# Mutations in an antibody Fv modelled against a DUF4404 family protein

The target is a DUF4404 family protein from Oceanospirillaceae, or possibly one domain of it.

Target sequence: MPKQTLKNALSELKESIESDDLKDTTQVEDLAERIEHQLEYKDVSDWDEDLITELEQQVIEFEEQHPMISGALKSIVNALQSIGV

Starting Fv, numbered sequentially along each chain: VH: DVQLQESGPSLVKPSQTLSLTCSVTGDSITNDYWSWIRKFPGNRLEYMGYVKNKESLFYNPSLKSRISITRDTSKNQYYLDLNSVTTEDTATYYCANYRLDYWGQGTLVTVSA VL: DIVLTQSPATLSVTPGNSVSLSCRASQSVTDTLHWYQQKSHESPRLLIKYTDFLLSGIPSRFRGRGRGTRFRLSINSVETEDFGMYFCQQRMFPPYTFGGGTKLEIK

All structures and binding outcomes here are predictions, with no experimental measurements behind them.

## Trial 1: VH Y98N, VL Y50N and VL P94T

The binder with VH Y98N, VL Y50N and VL P94T is a much weaker predicted hit than the starting design, which remains the reference. VH Y98 (CDR-H3) normally packs against target T26 and D30 and hydrogen-bonds to D30. VL Y50 (CDR-L2) lies against target E33, R34 and H37 and hydrogen-bonds to E33, while VL P94 (CDR-L3) only grazes target Q27. The variant has no reliable pose, plausibly because asparagine cannot fill the space of either ring.

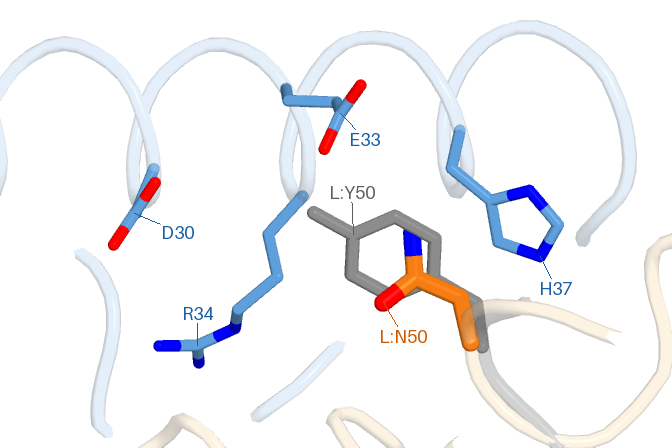
VL Y50N overlaid on the reference pose near target D30, E33, R34 and H37, with the old side chain gray, the new one orange and target residues blue. In every panel, a dashed line is a polar contact in that particular model; a bond that most other predictions lack is treated as absent in the text.

## Trial 2: VH L57W, VL T32R and VL M92F

This trial combines VH L57W, VL T32R and VL M92F. They hurt predicted binding. In the reference, VH L57 (CDR-H2) brushes target D24, VL T32 (CDR-L1) brushes target R34, and VL M92 (CDR-L3) packs against R34. No dependable pose emerges. Added bulk or a positive charge beside R34 could be responsible.

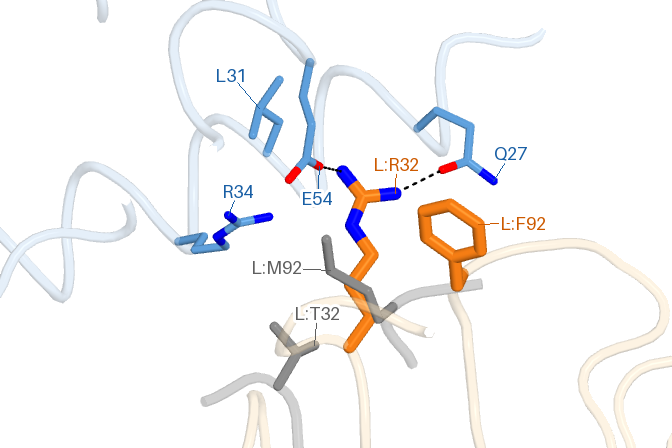
VL T32R and M92F near target Q27, L31, R34 and E54.

## Trial 3: VL P94K

Upon VL P94K, the complex is predicted to form more readily. Where proline made little contact, lysine forms a salt bridge with target D24 and a hydrogen bond to target T26. Its long, positive side chain appears well suited to reaching this acidic loop. The variant becomes the reference.

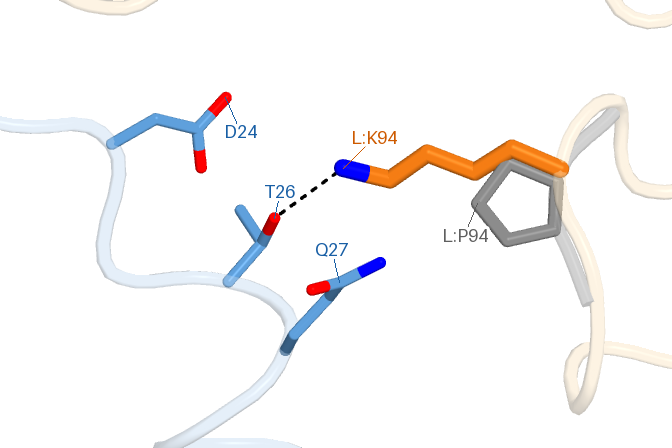
VL P94K near target D24, T26 and Q27.

## Trial 4: VH L57R, VL F53Y and VL R91H

The binder with VH L57R, VL F53Y and VL R91H is a stronger predicted hit than the reference. VL Y53 (CDR-L2) keeps the phenylalanine's packing against target H37 and Y41 and adds a hydrogen bond to Y41. VH 57 stays at the margin of target D24, and VL 91 (CDR-L3) at that of target D30. Framework residue VL R67 loses a salt bridge to target D48 and a backbone hydrogen bond to target D46, but also an unfavorable approach to target K42. The new hydrogen bond may contribute, although no mutation is isolated. All three carry forward.

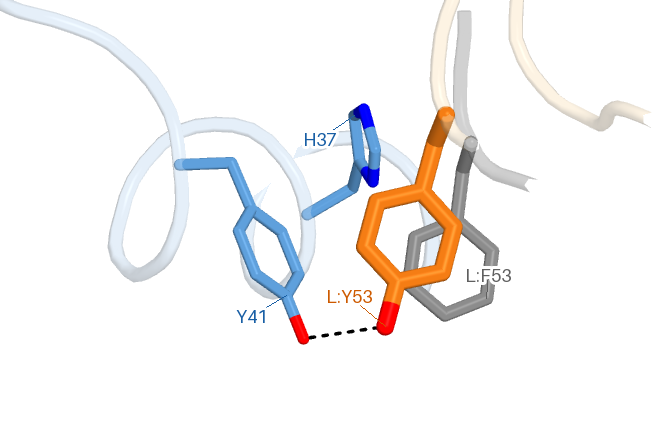
VL F53Y beside target H37 and Y41.

## Trial 5: VH R99L, VL Y50E and VL Y96H

Consider VH R99L, VL Y50E and VL Y96H. Together they badly hurt predicted binding. In the reference, VH R99 (CDR-H3) forms salt bridges with target D30 and E33 and hydrogen-bonds to the backbone of target E29. VL Y96 (CDR-L3) only skims D30. The variant cannot be placed with confidence. Leucine removes a positive charge from this acidic helix face and glutamate brings a negative one toward E33, so both are likely liabilities.

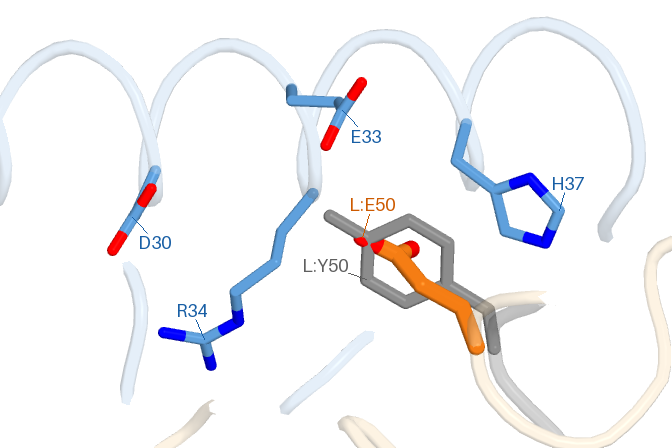
VL Y50E overlaid on the reference pose near target D30, E33, R34 and H37.

## Trial 6: VL T30Q, Y53F and K94S

Upon VL T30Q, Y53F and K94S, the modelled complex forms far less readily. Phenylalanine lacks the hydroxyl that bonds to target Y41, and serine may be too short to replace the lysine's bond to target T26. VL T30 (CDR-L1) had only slight contact with target R34. With no reliable pose, these explanations remain tentative.

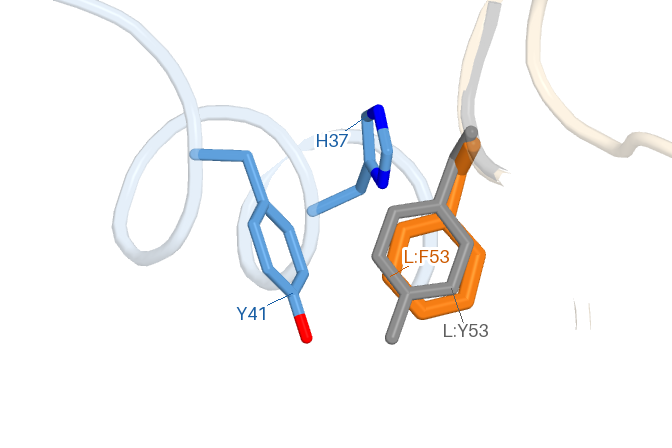
VL Y53F beside target H37 and Y41.

## Trial 7: VH Y33H, Y50P and N53D

The binder with VH Y33H, Y50P and N53D is a far weaker predicted hit. All three positions engage the stretch leading into the target helix. VH Y33 (CDR-H1) hydrogen-bonds to target T25 and packs against T26. In CDR-H2, VH Y50 packs against and bonds to target D24 and T26, and VH N53 bonds to the backbone of target D21. No trustworthy pose results. Proline removes both ring and hydroxyl, and aspartate may be repelled by the acidic loop.

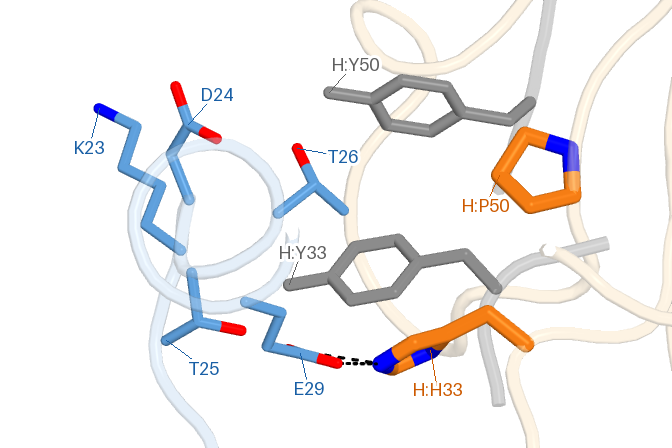
VH Y33H and Y50P near target K23, D24, T25, T26 and E29.

## Trial 8: VL Y53F, H91R and K94P

This trial restores the starting light chain through VL Y53F, H91R and K94P. The reversal greatly hurts predicted binding. VL F53 still packs against target H37 and Y41 but loses the hydrogen bond, VL P94 makes no steady contact, and VL R91 stays peripheral to target D30. A new bond from VH Y33 to target E29 does not compensate. Since VH R57 is still present, it cannot sustain the earlier gains alone.

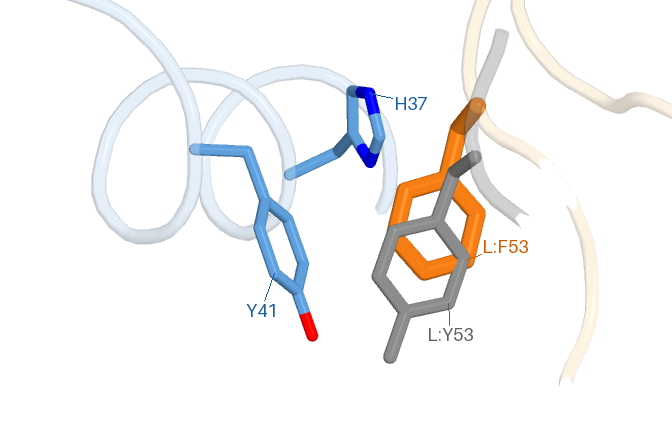
VL Y53F with target H37 and Y41.

## Trial 9: VH Y33F, VL T30S and VL Y50F

Upon VH Y33F, VL T30S and VL Y50F, the complex is expected to form less readily. Both phenylalanines preserve the tyrosines' packing, but the hydrogen bonds to target T25 and E33 disappear. VL S30 gains a bond to target D48, while VL M92 loses its packing against target R34. The result suggests that the rings can hold the pose and that one or both hydroxyls strengthen it.

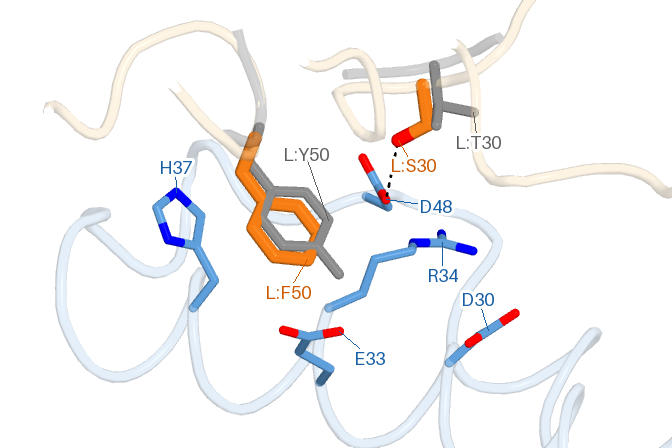
VL Y50F and T30S near target D30, E33, R34, H37 and D48.

## Trial 10: VL Y50V

The binder with VL Y50V alone is a much weaker predicted hit, and its pose is unresolved. Valine is short and branched, and presumably cannot span target E33, R34 and H37 as tyrosine does. It also has no group to bond with E33. This single mutation shows how strongly the modelled interface depends on the position.

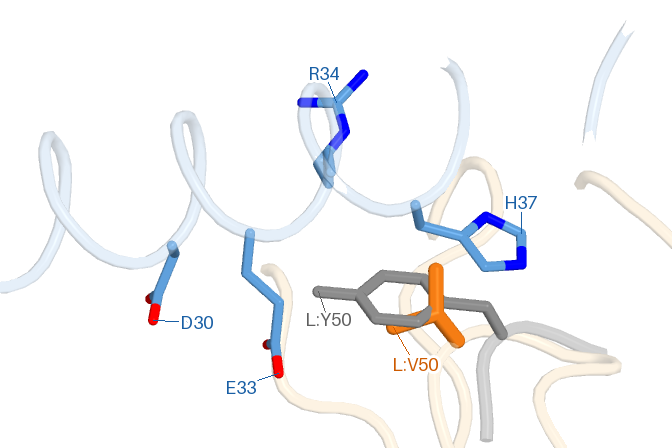
VL Y50V near target D30, E33, R34 and H37.

## Trial 11: VH Y98S

Consider VH Y98S by itself. It severely hurts predicted binding and leaves no dependable pose. Serine retains a hydroxyl, but probably lacks both the reach to bond with target D30 and the surface to pack against T26 and D30.

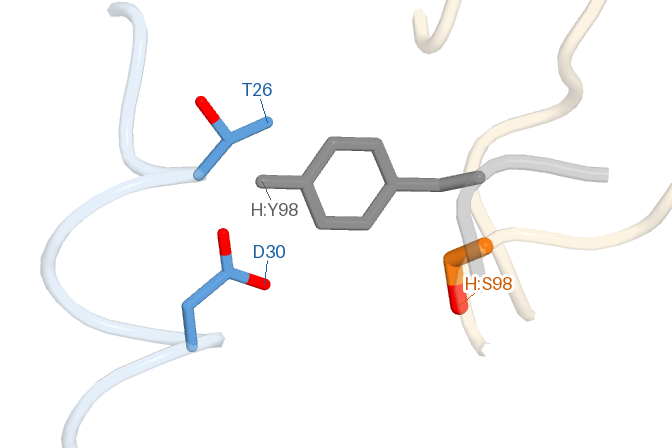
VH Y98S near target T26 and D30.

## Trial 12: VL Y50L, K94Y and Y96F

Upon VL Y50L, K94Y and Y96F, the modelled complex forms much less readily, with no settled pose. Leucine offers neither a flat ring nor a hydrogen bond to target E33, consistent with the valine result. Replacing VL K94 also removes the amine that bonds to target T26. The effect of changing VL Y96, at the fringe of target D30, cannot be separated from these.

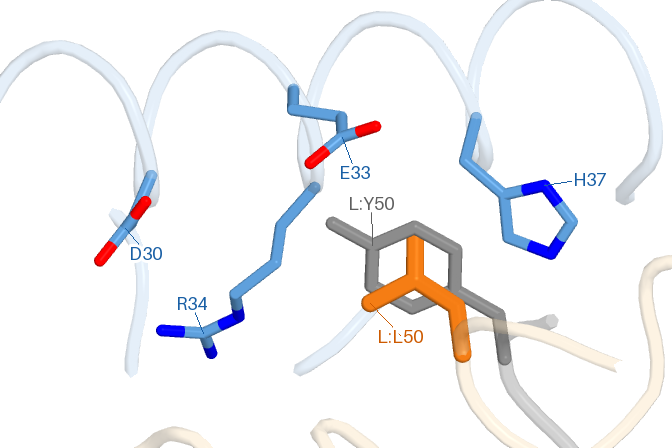
VL Y50L near target D30, E33, R34 and H37.

## Trial 13: VH Y33N, VH S56R and VL Y50H

The binder with VH Y33N, VH S56R and VL Y50H is a far weaker predicted hit. VH S56 (CDR-H2) normally sits against target D24 and hydrogen-bonds to the backbone of K23 and D24, where arginine may be too large. The other mutations shorten the tyrosines that reach target T25 and E33. The pose is uncertain, and no single cause can be assigned.

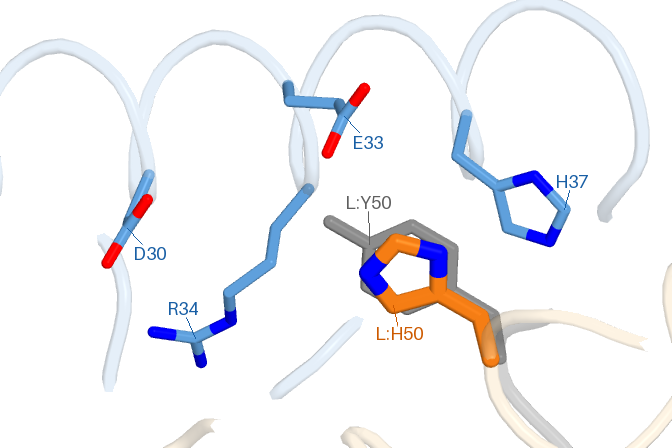
VL Y50H overlaid on the reference pose near target D30, E33, R34 and H37.

## Trial 14: VH R99D

This trial reverses one charge with VH R99D. It strongly hurts predicted binding. The salt bridges to target D30 and E33 give way to like charges in close proximity, and the packing against E33 and backbone bond to E29 are lost. VL R67 regains its contacts with target D46 and D48, but these do not offset the likely repulsion.

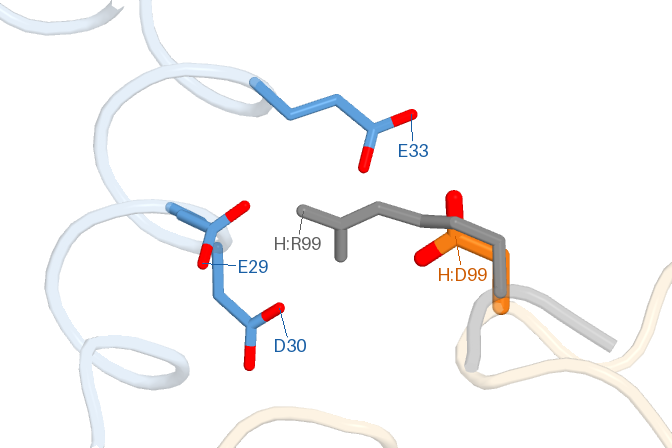
VH R99D near target E29, D30 and E33.

## Trial 15: VH Y98H, VL Y50N and VL M92N

Upon VH Y98H, VL Y50N and VL M92N, the complex is predicted to form far less readily. The mutated positions normally cover target T26, D30, E33, R34 and H37. No reliable pose is found, probably because the smaller, polar replacements give up too much packing along this helix.

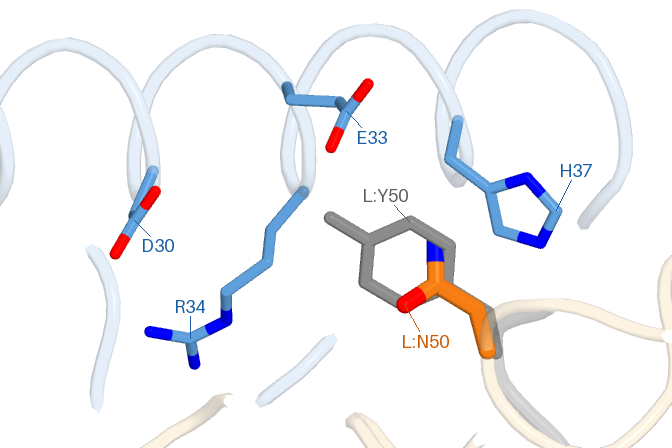
VL Y50N overlaid on the reference pose beside target D30, E33, R34 and H37.

## Trial 16: VH Y98H

The binder with only VH Y98H is a weaker predicted hit than the reference. Histidine keeps the packing against target T26 and D30 and the hydrogen bond to D30, but neighboring VH R99 loses its salt bridge to D30. A smaller ring thus seems a partial substitute, better tolerated than serine. The larger loss in trial 15 points to an added cost from its VL mutations.

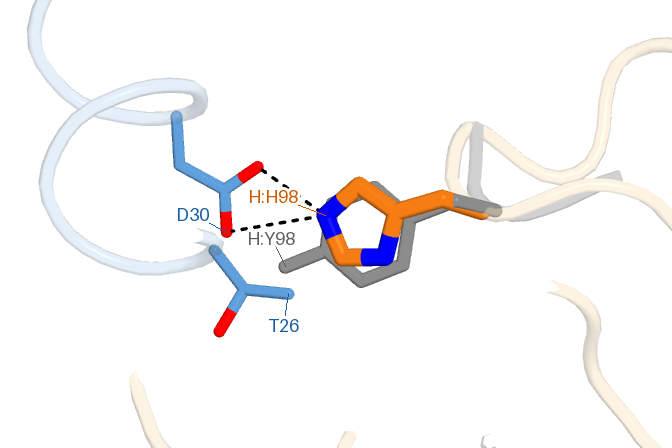
VH Y98H near target T26 and D30.

## Trial 17: VH Y33Q and VL Y53R

Consider VH Y33Q with VL Y53R. The pair greatly hurts predicted binding, and the variant cannot be positioned reliably. Both new side chains can form hydrogen bonds, but they replace rings that pack against target T26 and against target H37 and Y41, respectively. Flexible polar chains may reproduce this packing poorly.

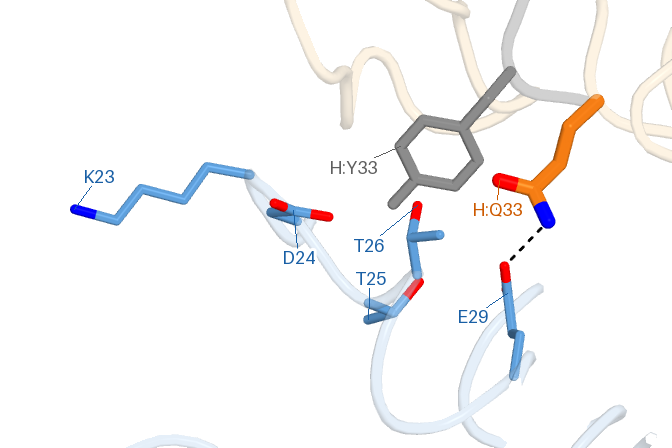
VH Y33Q near target K23, D24, T25, T26 and E29.

## Trial 18: VL Y53H and M92K

Upon VL Y53H and M92K, the modelled complex forms more readily. VL H53 preserves both the packing against target H37 and Y41 and the hydrogen bond to Y41. VL K92 exchanges methionine's packing against target R34 for a salt bridge to target E54, at the price of a like charge near R34. The bridge may outweigh that cost, although neither mutation is tested alone. Both are retained.

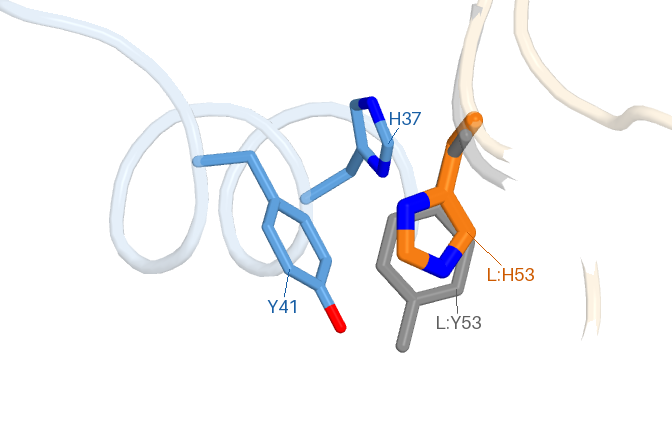
VL Y53H beside target H37 and Y41.

## Final design

The trial 18 variant is the best overall, carrying VH L57R and VL F53H, R91H, M92K and P94K. Its predicted binding is far better than that of the starting design, and its modelled interface is moderately confident.

Final sequence: VH: DVQLQESGPSLVKPSQTLSLTCSVTGDSITNDYWSWIRKFPGNRLEYMGYVKNKESRFYNPSLKSRISITRDTSKNQYYLDLNSVTTEDTATYYCANYRLDYWGQGTLVTVSA VL: DIVLTQSPATLSVTPGNSVSLSCRASQSVTDTLHWYQQKSHESPRLLIKYTDHLLSGIPSRFRGRGRGTRFRLSINSVETEDFGMYFCQQHKFKPYTFGGGTKLEIK

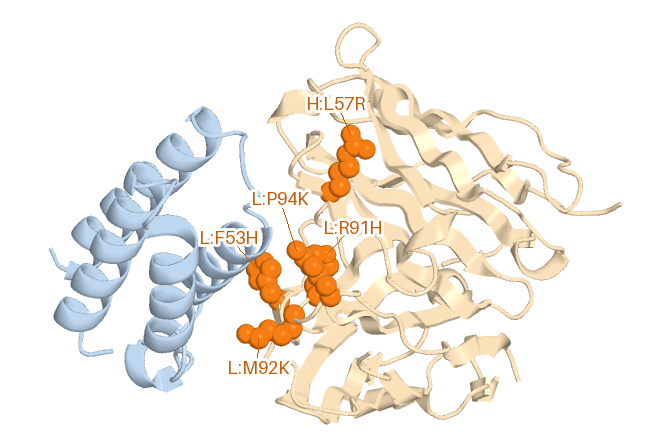
The whole final complex, with the target pale blue, the binder pale orange and side chains that differ from the start as orange spheres.

## What the predictions favor

On the target helix running from T26 to Y41, the predictions favor aromatic side chains that also form hydrogen bonds. Tyrosine is preferred at VH 98, against target T26 and D30, and at VL 50, against target E33, R34 and H37. Tyrosine or histidine suits VL 53, beside target H37 and Y41. At the adjoining target loop, VH Y33, Y50, N53 and S56 supply hydrogen bonds to D21 through T26, although these positions are only mutated in combination.

Positive charges are favored where they reach target acids: arginine at VH 99 for D30 and E33, lysine at VL 94 for D24 and, less certainly, lysine at VL 92 for E54. VL D52 provides the opposite pairing with target K42.

The clearest things to avoid are an acid at VH 99 and small side chains at VH 98 or VL 50, since a single such mutation causes a large predicted loss. The combined trials also argue against removing the hydrogen-bonding groups at VH 33, VL 50, VL 53 and VL 94.